The target is an Activator of Hsp90 ATPase 1 family protein from Bacteroidota: MEKKTGLTKNEGWQFGIRKTVPVKADIVWDFLFSEEGTALWLKDADREFSTFSTSSHIRTKWKLKKWTNEATLQMRIISNIGKSTIAFHIDQLLNEDQRAETQQYWSEILNEIIMNLNKI

The starting nanobody, numbered sequentially along its chain: EVQLVESGGGVVQPGGSLRLSCAASGFTFSDYDMSWVRQAPGKGPEWVSSIESDDGEELYADSVKGRFTISRDNSKNTLYLQMNSLRPEDTALYYCARDIYEGDYYYYDYSSQGTLVTVSS

Folding the sequences together gives this model.
């Protein structure tokens, strides 16, 4: 079988996106869990998190309305001195088409998050 | 053909230590960032740690910071995870993965089969 970008043995089809910003992790978290932040990135996510670690990590289910399956969404804030990396990783996608939709969706959302963090 | 083969799992008591190894072949190991990922029974995969190829920067999930140490030996094409002060919640199948980056996008293109770590009193 031809190797397909984003297909793995343990995670199914997957997609990840991350960006580093010169903002501390707790400030990133405060924005992400503000009313404005949650409206951006949690609008299609299950708000019953299976993992919730303040300023660090969440795990939940996520799907687009037209999908029949649920994917797994993880958001991480990886802290280093004077900066943070914000990462969204989605796995358990059903096929290559869902991966492409996921890429477009989360690229737009991460860009909006970065734009908002630059205003701080 | 890219291959990642892990070893070093087992059963330990809480507070114990284990060292995992991941042997790489079929690619230029020193050119790639590498990660450890774990999957607890009945749960999805959880990123544990990564080590960058460029400057060797080590990244850790908050749940393992101060207890786990990632390292690599490029002359032996081997990735390591030293796990200290193990807790029952560290019980999982641990596997290594090769990181791929395309701009801001990332994913694991190859992963090992996994080695079971059980921490029980």
């Amino acid at each position: 079988m031809e190797k397909k970008t984003g297909l793995t043995k343990n995670e199914g089809w997957q997609f990840g996106i991350r960006k580093t910003v010169p903002v501390k992790a707790d400030i990133v978290w405060d924005f992400l869990f503000s009313e404005e932040g949650t409206a951006l990135w949690l609008k299609d996510a299950d708000r019953e998190f299976s993992t919730f670690s303040t300023s660090s990590h969440i795990r939940t289910k996520w799907k687009l309305k037209k999908w029949t399956n649920e994917a797994t969404l993880q958001m991480r804030i990886i802290s280093n001195i004077g900066k943070s990396t914000i990462a969204f990783h989605i796995d358990q996608l059903l096929n290559e088409d869902q991966r492409a939709e996921t890429q477009q969706y989360w690229s737009e959302i991460l860009n909006e998050i970065i734009m908002n963090l630059n205003k701080i | 053909e890219v291959q990642l083969v892990e070893s070093g799992g087992g059963v330990v008591q809480p507070g114990g230590s284990l060292r995992l190894s991941c042997a790489a072949s079929g690619f230029t190991f020193s050119d790639y960032d590498m990660s450890w990922v774990r999957q607890a029974p009945g749960k999805g995969p959880e990123w544990v740690s990564s080590i960058e190829s460029d400057d060797g920067e080590e990244l850790y999930a908050d749940s393992v910071k101060g207890r786990f140490t990632i390292s690599r030996d490029n002359s032996k094409n081997t990735l390591y995870l030293q796990m200290n002060s193990l807790r029952p919640e560290d019980t999982a199948l641990y596997y290594c993965a090769r990181d791929i980056y395309e701009g801001d996008y990332y994913y694991y293109d190859y992963s090992s089969q996994g080695t079971l770590v059980t921490v029980s009193s």

All structures and outcomes here are computed predictions, and none has been measured.

What does L59N+Y105K do in the first trial? The binder's L59 rests against target I78, while its Y105 lies on target F15, I17 and Q103 and hydrogen-bonds to S107.

Prediction: Predicted affinity falls sharply, and no reliable binding pose emerges. Putting polar side chains against hydrophobic residues may be the cost, though either edit could be responsible.

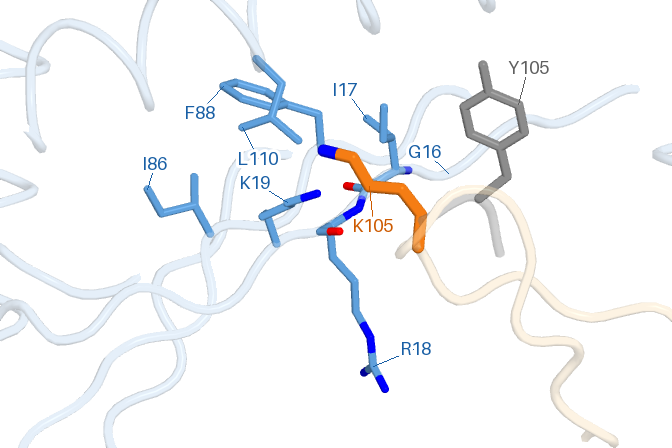
Y105K overlaid on the parent pose near target I17, R18 and K19, with the old side chain gray, the new one orange and target residues blue. Only one of the repeated predictions is pictured each time, with dashes for its possible hydrogen bonds; the text follows the consensus of the predictions, so the two can differ.

How does Y105E+Y106R fare? Next to Y105, the binder's Y106 sits against target G16, I17, R18 and H89, and its backbone hydrogen-bonds to that of G16.

Prediction: There is a large decrease in predicted affinity, and the binder's placement becomes uncertain. Charged chains probably substitute poorly for the rings, and the new arginine may be repelled by target R18.

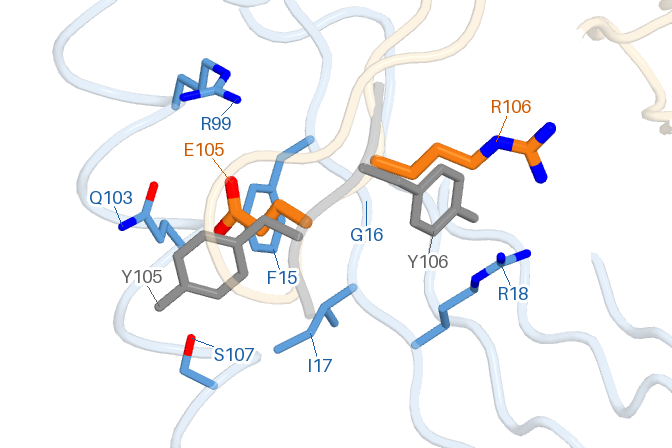
Y105E+Y106R overlaid on the parent pose, with target F15, I17, R18 and Q103.

What about Y105H+Y106S? This puts a smaller ring where Y105 meets target F15 and I17, and a short polar group where Y106 meets target R18 and H89.

Prediction: Predicted affinity falls steeply. The modelled complex is too uncertain to read contacts from, but lost packing surface is a plausible cause.

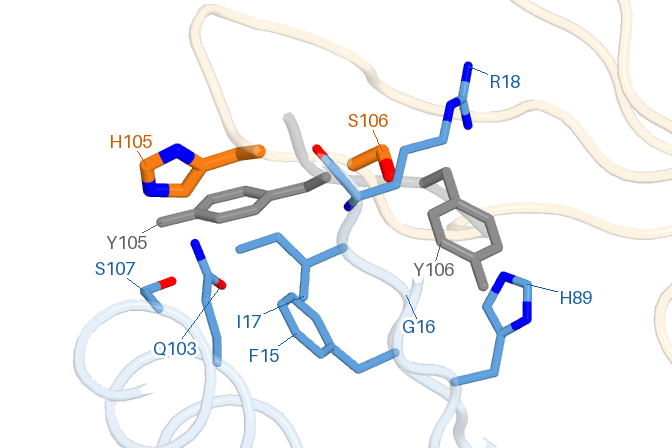
Y105H+Y106S beside target F15, I17, R18 and H89.

What happens with Y101F? The binder's Y101 leans on target R18 and also hydrogen-bonds to it, and phenylalanine is the same ring without the hydroxyl.

Prediction: Predicted affinity is essentially unchanged, and the edit is not kept. F101 still touches R18 without the hydrogen bond, which suggests that bond contributes little. Elsewhere, binder Y110 and S111 let go of target K3 and N10, respectively.

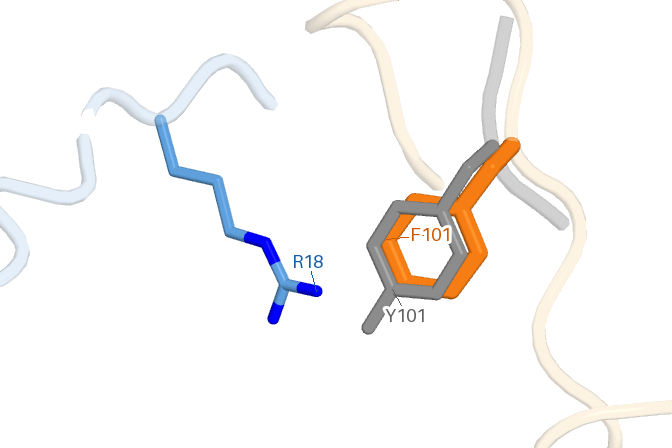
Y101F next to target R18.

And Y105N by itself? A small amide replaces the tyrosine that covers target F15, I17 and Q103 and bonds to S107.

Prediction: Predicted affinity holds about level, so the parent sequence stays. N105 touches only F15, while binder Y106 gains a hydrogen bond to target H89. A ring at 105 seems dispensable, which casts suspicion on the partner edits in the earlier pairs, although those trials put different residues at 105.

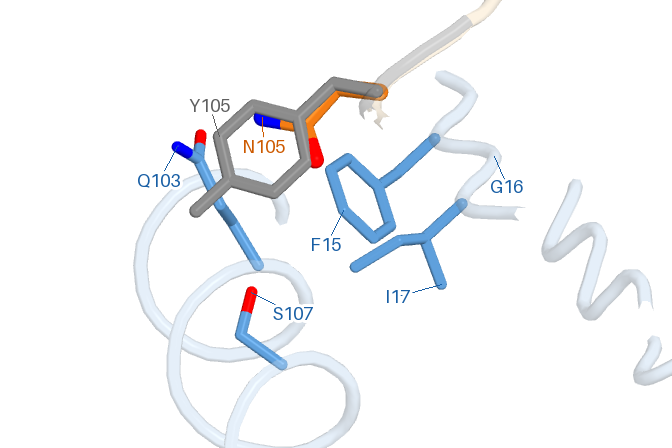
Y105N with target F15, I17, Q103 and S107.

Where does Y106T+Y108H lead? The binder's Y106 lies along the target strand from G16 to R18, and its Y108 contacts target E11 and makes a backbone hydrogen bond with Q14.

Prediction: Predicted affinity decreases greatly, leaving no dependable pose. Threonine may be too short to cover the strand, but its effect cannot be separated from that of the histidine.

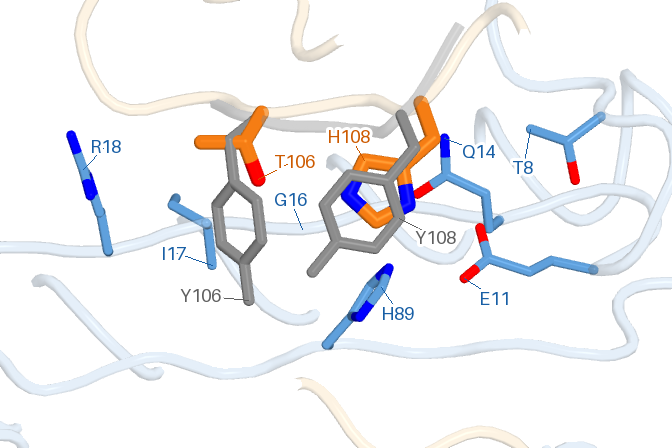
Y106T+Y108H among target E11, Q14, G16, R18 and H89.

What comes of Y105S+Y106Q? Neutral polar side chains replace the rings that meet target F15 and H89, respectively, and that share target I17.

Prediction: The fall in predicted affinity is large, and the model cannot place the binder with confidence. Glutamine has reach but no aromatic face, which may be what position 106 needs.

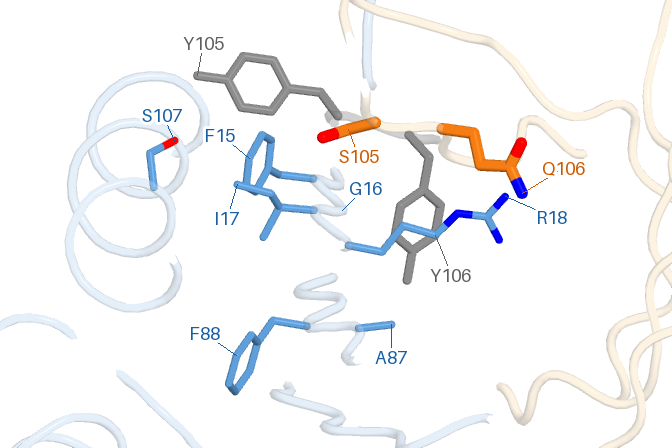
Y105S+Y106Q overlaid on the parent pose, near target F15, I17, R18 and F88.

What does Y106S do alone? Binder Y105 stays, and only the ring against target G16, I17, R18 and H89 is removed.

Prediction: This single edit makes predicted affinity fall sharply, with no trustworthy pose. Serine could in principle make the same backbone bond to G16, so the side chain's packing is probably what holds this segment in place.

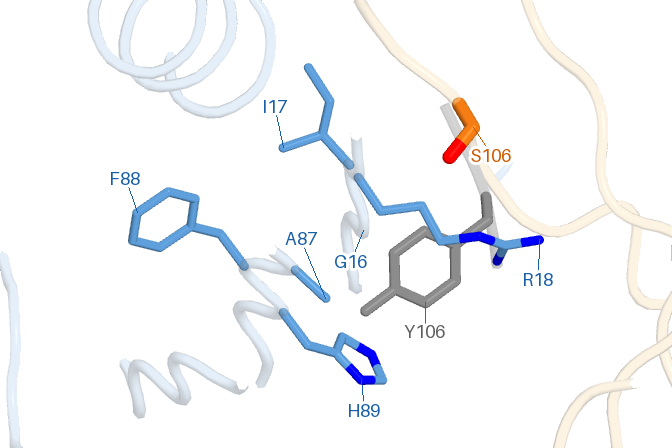
Y106S facing target G16, I17, R18 and H89.

How about Y105Q+Y106H? An amide replaces the tyrosine on target F15 and Q103, and an imidazole ring replaces the one on target R18 and H89.

Prediction: Predicted affinity decreases by a wide margin, and the new contacts cannot be read reliably. Histidine is aromatic, but perhaps too small or too polar for this site.

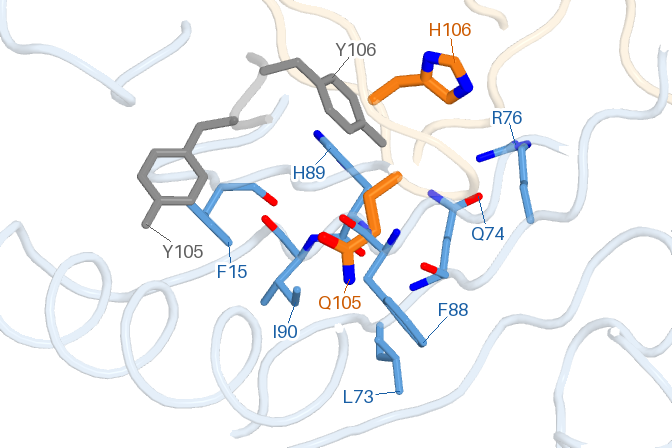
Y105Q+Y106H overlaid on the parent pose, with target F15, Q74, F88 and H89.

What if the pair is Y105A+Y106H? The tyrosine touching target F15 and Q103 is cut back to a methyl group, and histidine again replaces the one beside target H89.

Prediction: Again predicted affinity falls a long way, without a settled pose. Two different partners at 105 give the same result, which points toward Y106H, though it is never tested alone.

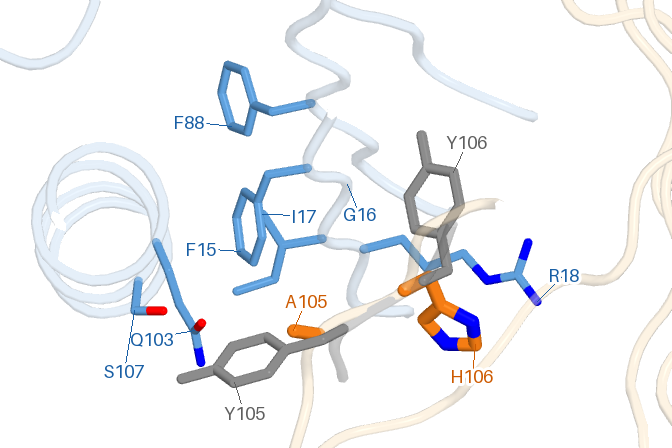
Y105A+Y106H near target F15, I17, R18 and Q103.

What is the effect of Y106F? The six-membered ring that meets target G16, I17, R18 and H89 stays, and its hydroxyl goes.

Prediction: Predicted affinity rises sharply, and this becomes the parent sequence. F106 keeps those contacts and the backbone bond to G16, and adds target A87. Elsewhere, binder Y95 gains packing against target E11, while binder S111 loses its bond to target N10. The spot near A87 likely prefers a nonpolar ring tip, since burying a hydroxyl without a good partner is costly.

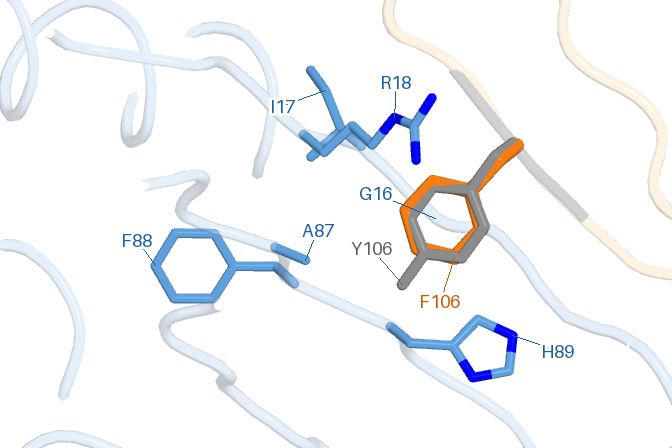
Y106F against target G16, I17, R18, A87 and H89.

On this parent sequence, what does E57T+Y101V do? The binder's E57 only grazes target N80, and its Y101 both contacts and hydrogen-bonds to target R18.

Prediction: Predicted affinity increases, and both edits join the parent sequence. T57 has no lasting target contact, while V101 still rests on R18. Binder P45 gains packing with target D91 and Q92, and binder E46 bonds to target T51. Meanwhile, binder P45, W47 and Y105 lose links to target R59, I78 and S107, respectively. These mixed changes do not clearly explain the gain, and neither edit can be credited alone.

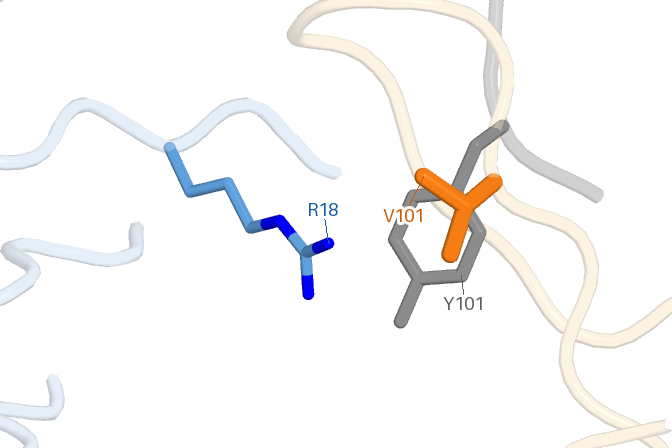
Y101V beside target R18.

How does E58I+V101T turn out? The binder's E58 has no consistent target partner, and its V101, which touches target R18, becomes a polar residue of similar shape.

Prediction: A steep fall in predicted affinity follows. I58 makes no stable contact either, and T101 hydrogen-bonds to R18. The pose shifts, restoring the links lost in the previous trial but separating binder P45 from target D91 and Q92 and breaking binder G44's backbone bond to target R59. Either edit might drive the shift, and the new bond to R18 apparently does not compensate.

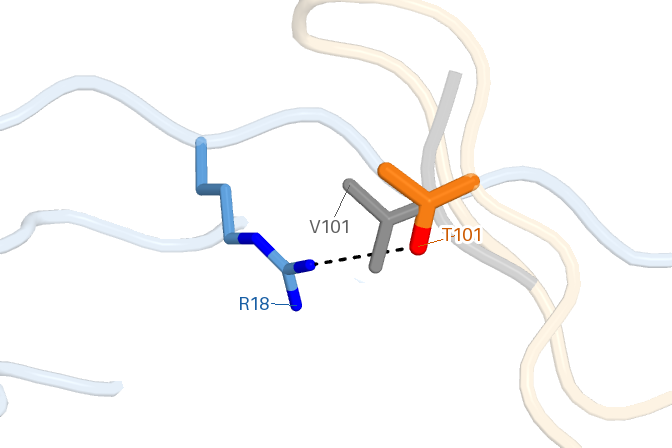
V101T with target R18.

What does F106S do at this point? In the parent sequence, F106 nestles among target G16, I17, R18, A87, F88 and H89, with its backbone bonded to G16.

Prediction: Predicted affinity decreases heavily, and no convincing pose remains. This echoes Y106S and suggests that the edits at 57 and 101 have not relieved the dependence on this ring.

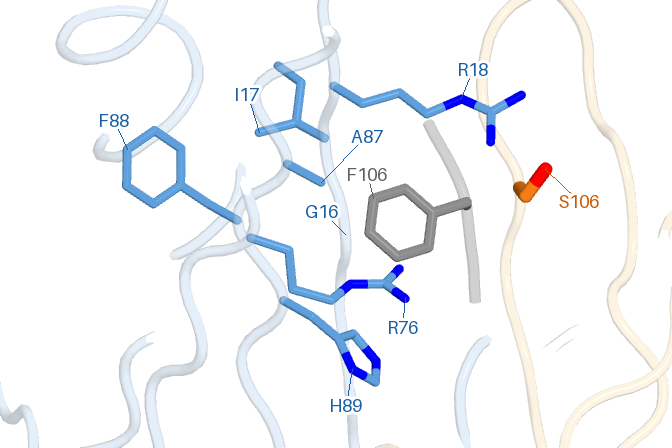
F106S overlaid on the parent pose, near target G16, R18, A87 and H89.

What about I100R+D104Y? The binder's I100 has no persistent target contact. Its D104 pairs backbone to backbone with target R18 and lies against target K19, forming a salt bridge.

Prediction: Predicted affinity falls far below that of the parent sequence. In a shifted pose, R100 finds no regular partner and Y104 touches target F15 and Q103 instead. Binder D33 gains a salt bridge to target R18, but binder G44, P45 and E46 lose contacts with target R59, Q92 and T51, respectively. Losing D104's charge pairing and backbone bond is a likely cause, though I100R may contribute.

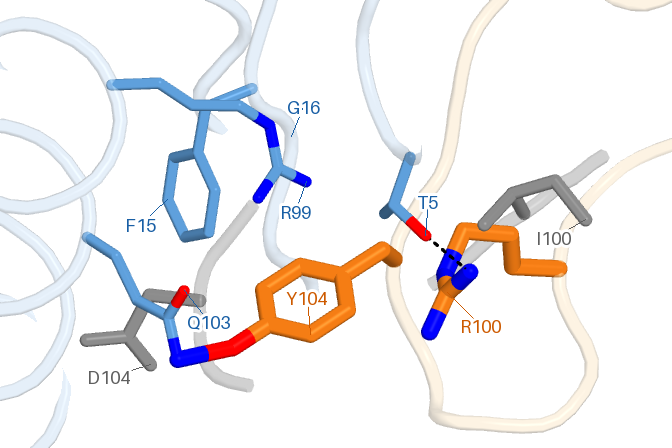
I100R+D104Y, with the parent binder overlaid on the new pose, near target F15, G16 and Q103.

What happens when the hydroxyl changes places, in F106Y+Y108F? The binder's F106 spans target G16 to R18 and A87 to H89. Its Y108 touches target E11 and H89 and has a backbone bond with Q14.

Prediction: Predicted affinity decreases sharply, and the pose becomes unreliable. Undoing Y106F probably explains part of this. Yet the starting design holds a pose with Y106, so Y108F or the edits carried since may matter too.

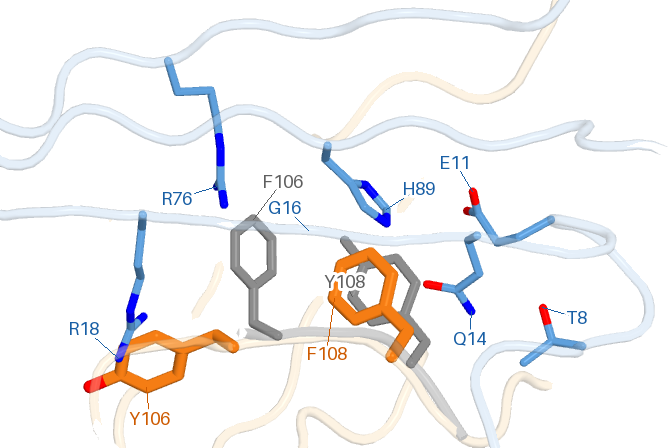
F106Y+Y108F overlaid on the parent pose, with target E11, Q14, R18 and H89.

The best design overall carries E57T+Y101V+Y106F, with a confidently modelled interface and a large increase in predicted affinity over the start: EVQLVESGGGVVQPGGSLRLSCAASGFTFSDYDMSWVRQAPGKGPEWVSSIESDDGTELYADSVKGRFTISRDNSKNTLYLQMNSLRPEDTALYYCARDIVEGDYFYYDYSSQGTLVTVSS

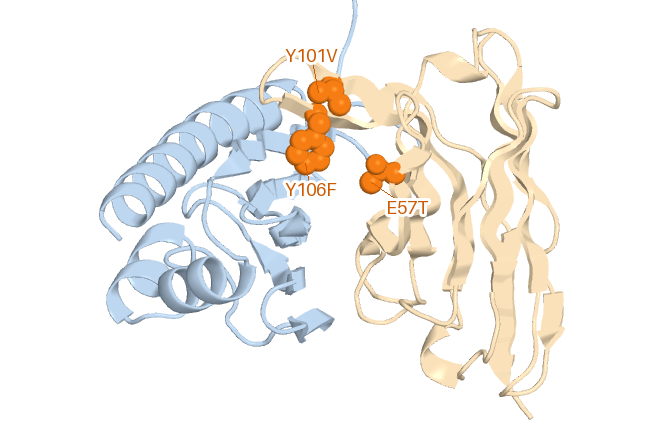
The final complex, with the target pale blue, the binder pale orange and the side chains changed by E57T+Y101V+Y106F as orange spheres.

For this target, the predictions favor a binder loop that runs along the target strand from Q14 to K19, held by backbone hydrogen bonds from binder positions 104, 106 and 108. The clearest preference is for a nonpolar aromatic ring at 106, where phenylalanine does far better than tyrosine. They also favor keeping the acidic D104 opposite target K19 and Y108 near target E11 and H89, though that evidence comes from paired edits.

Binder position 105 is more forgiving, accepting asparagine as well as tyrosine. Position 101 seems content with nonpolar packing against target R18 and needs no hydrogen bond. Outside the loop, binder P45, W47 and L59 supply hydrophobic contacts with target D91, R76 and I78, respectively, although none is tested alone. The thing to avoid above all is a small, polar or charged side chain at 106, since every variant carrying one loses much of its predicted affinity.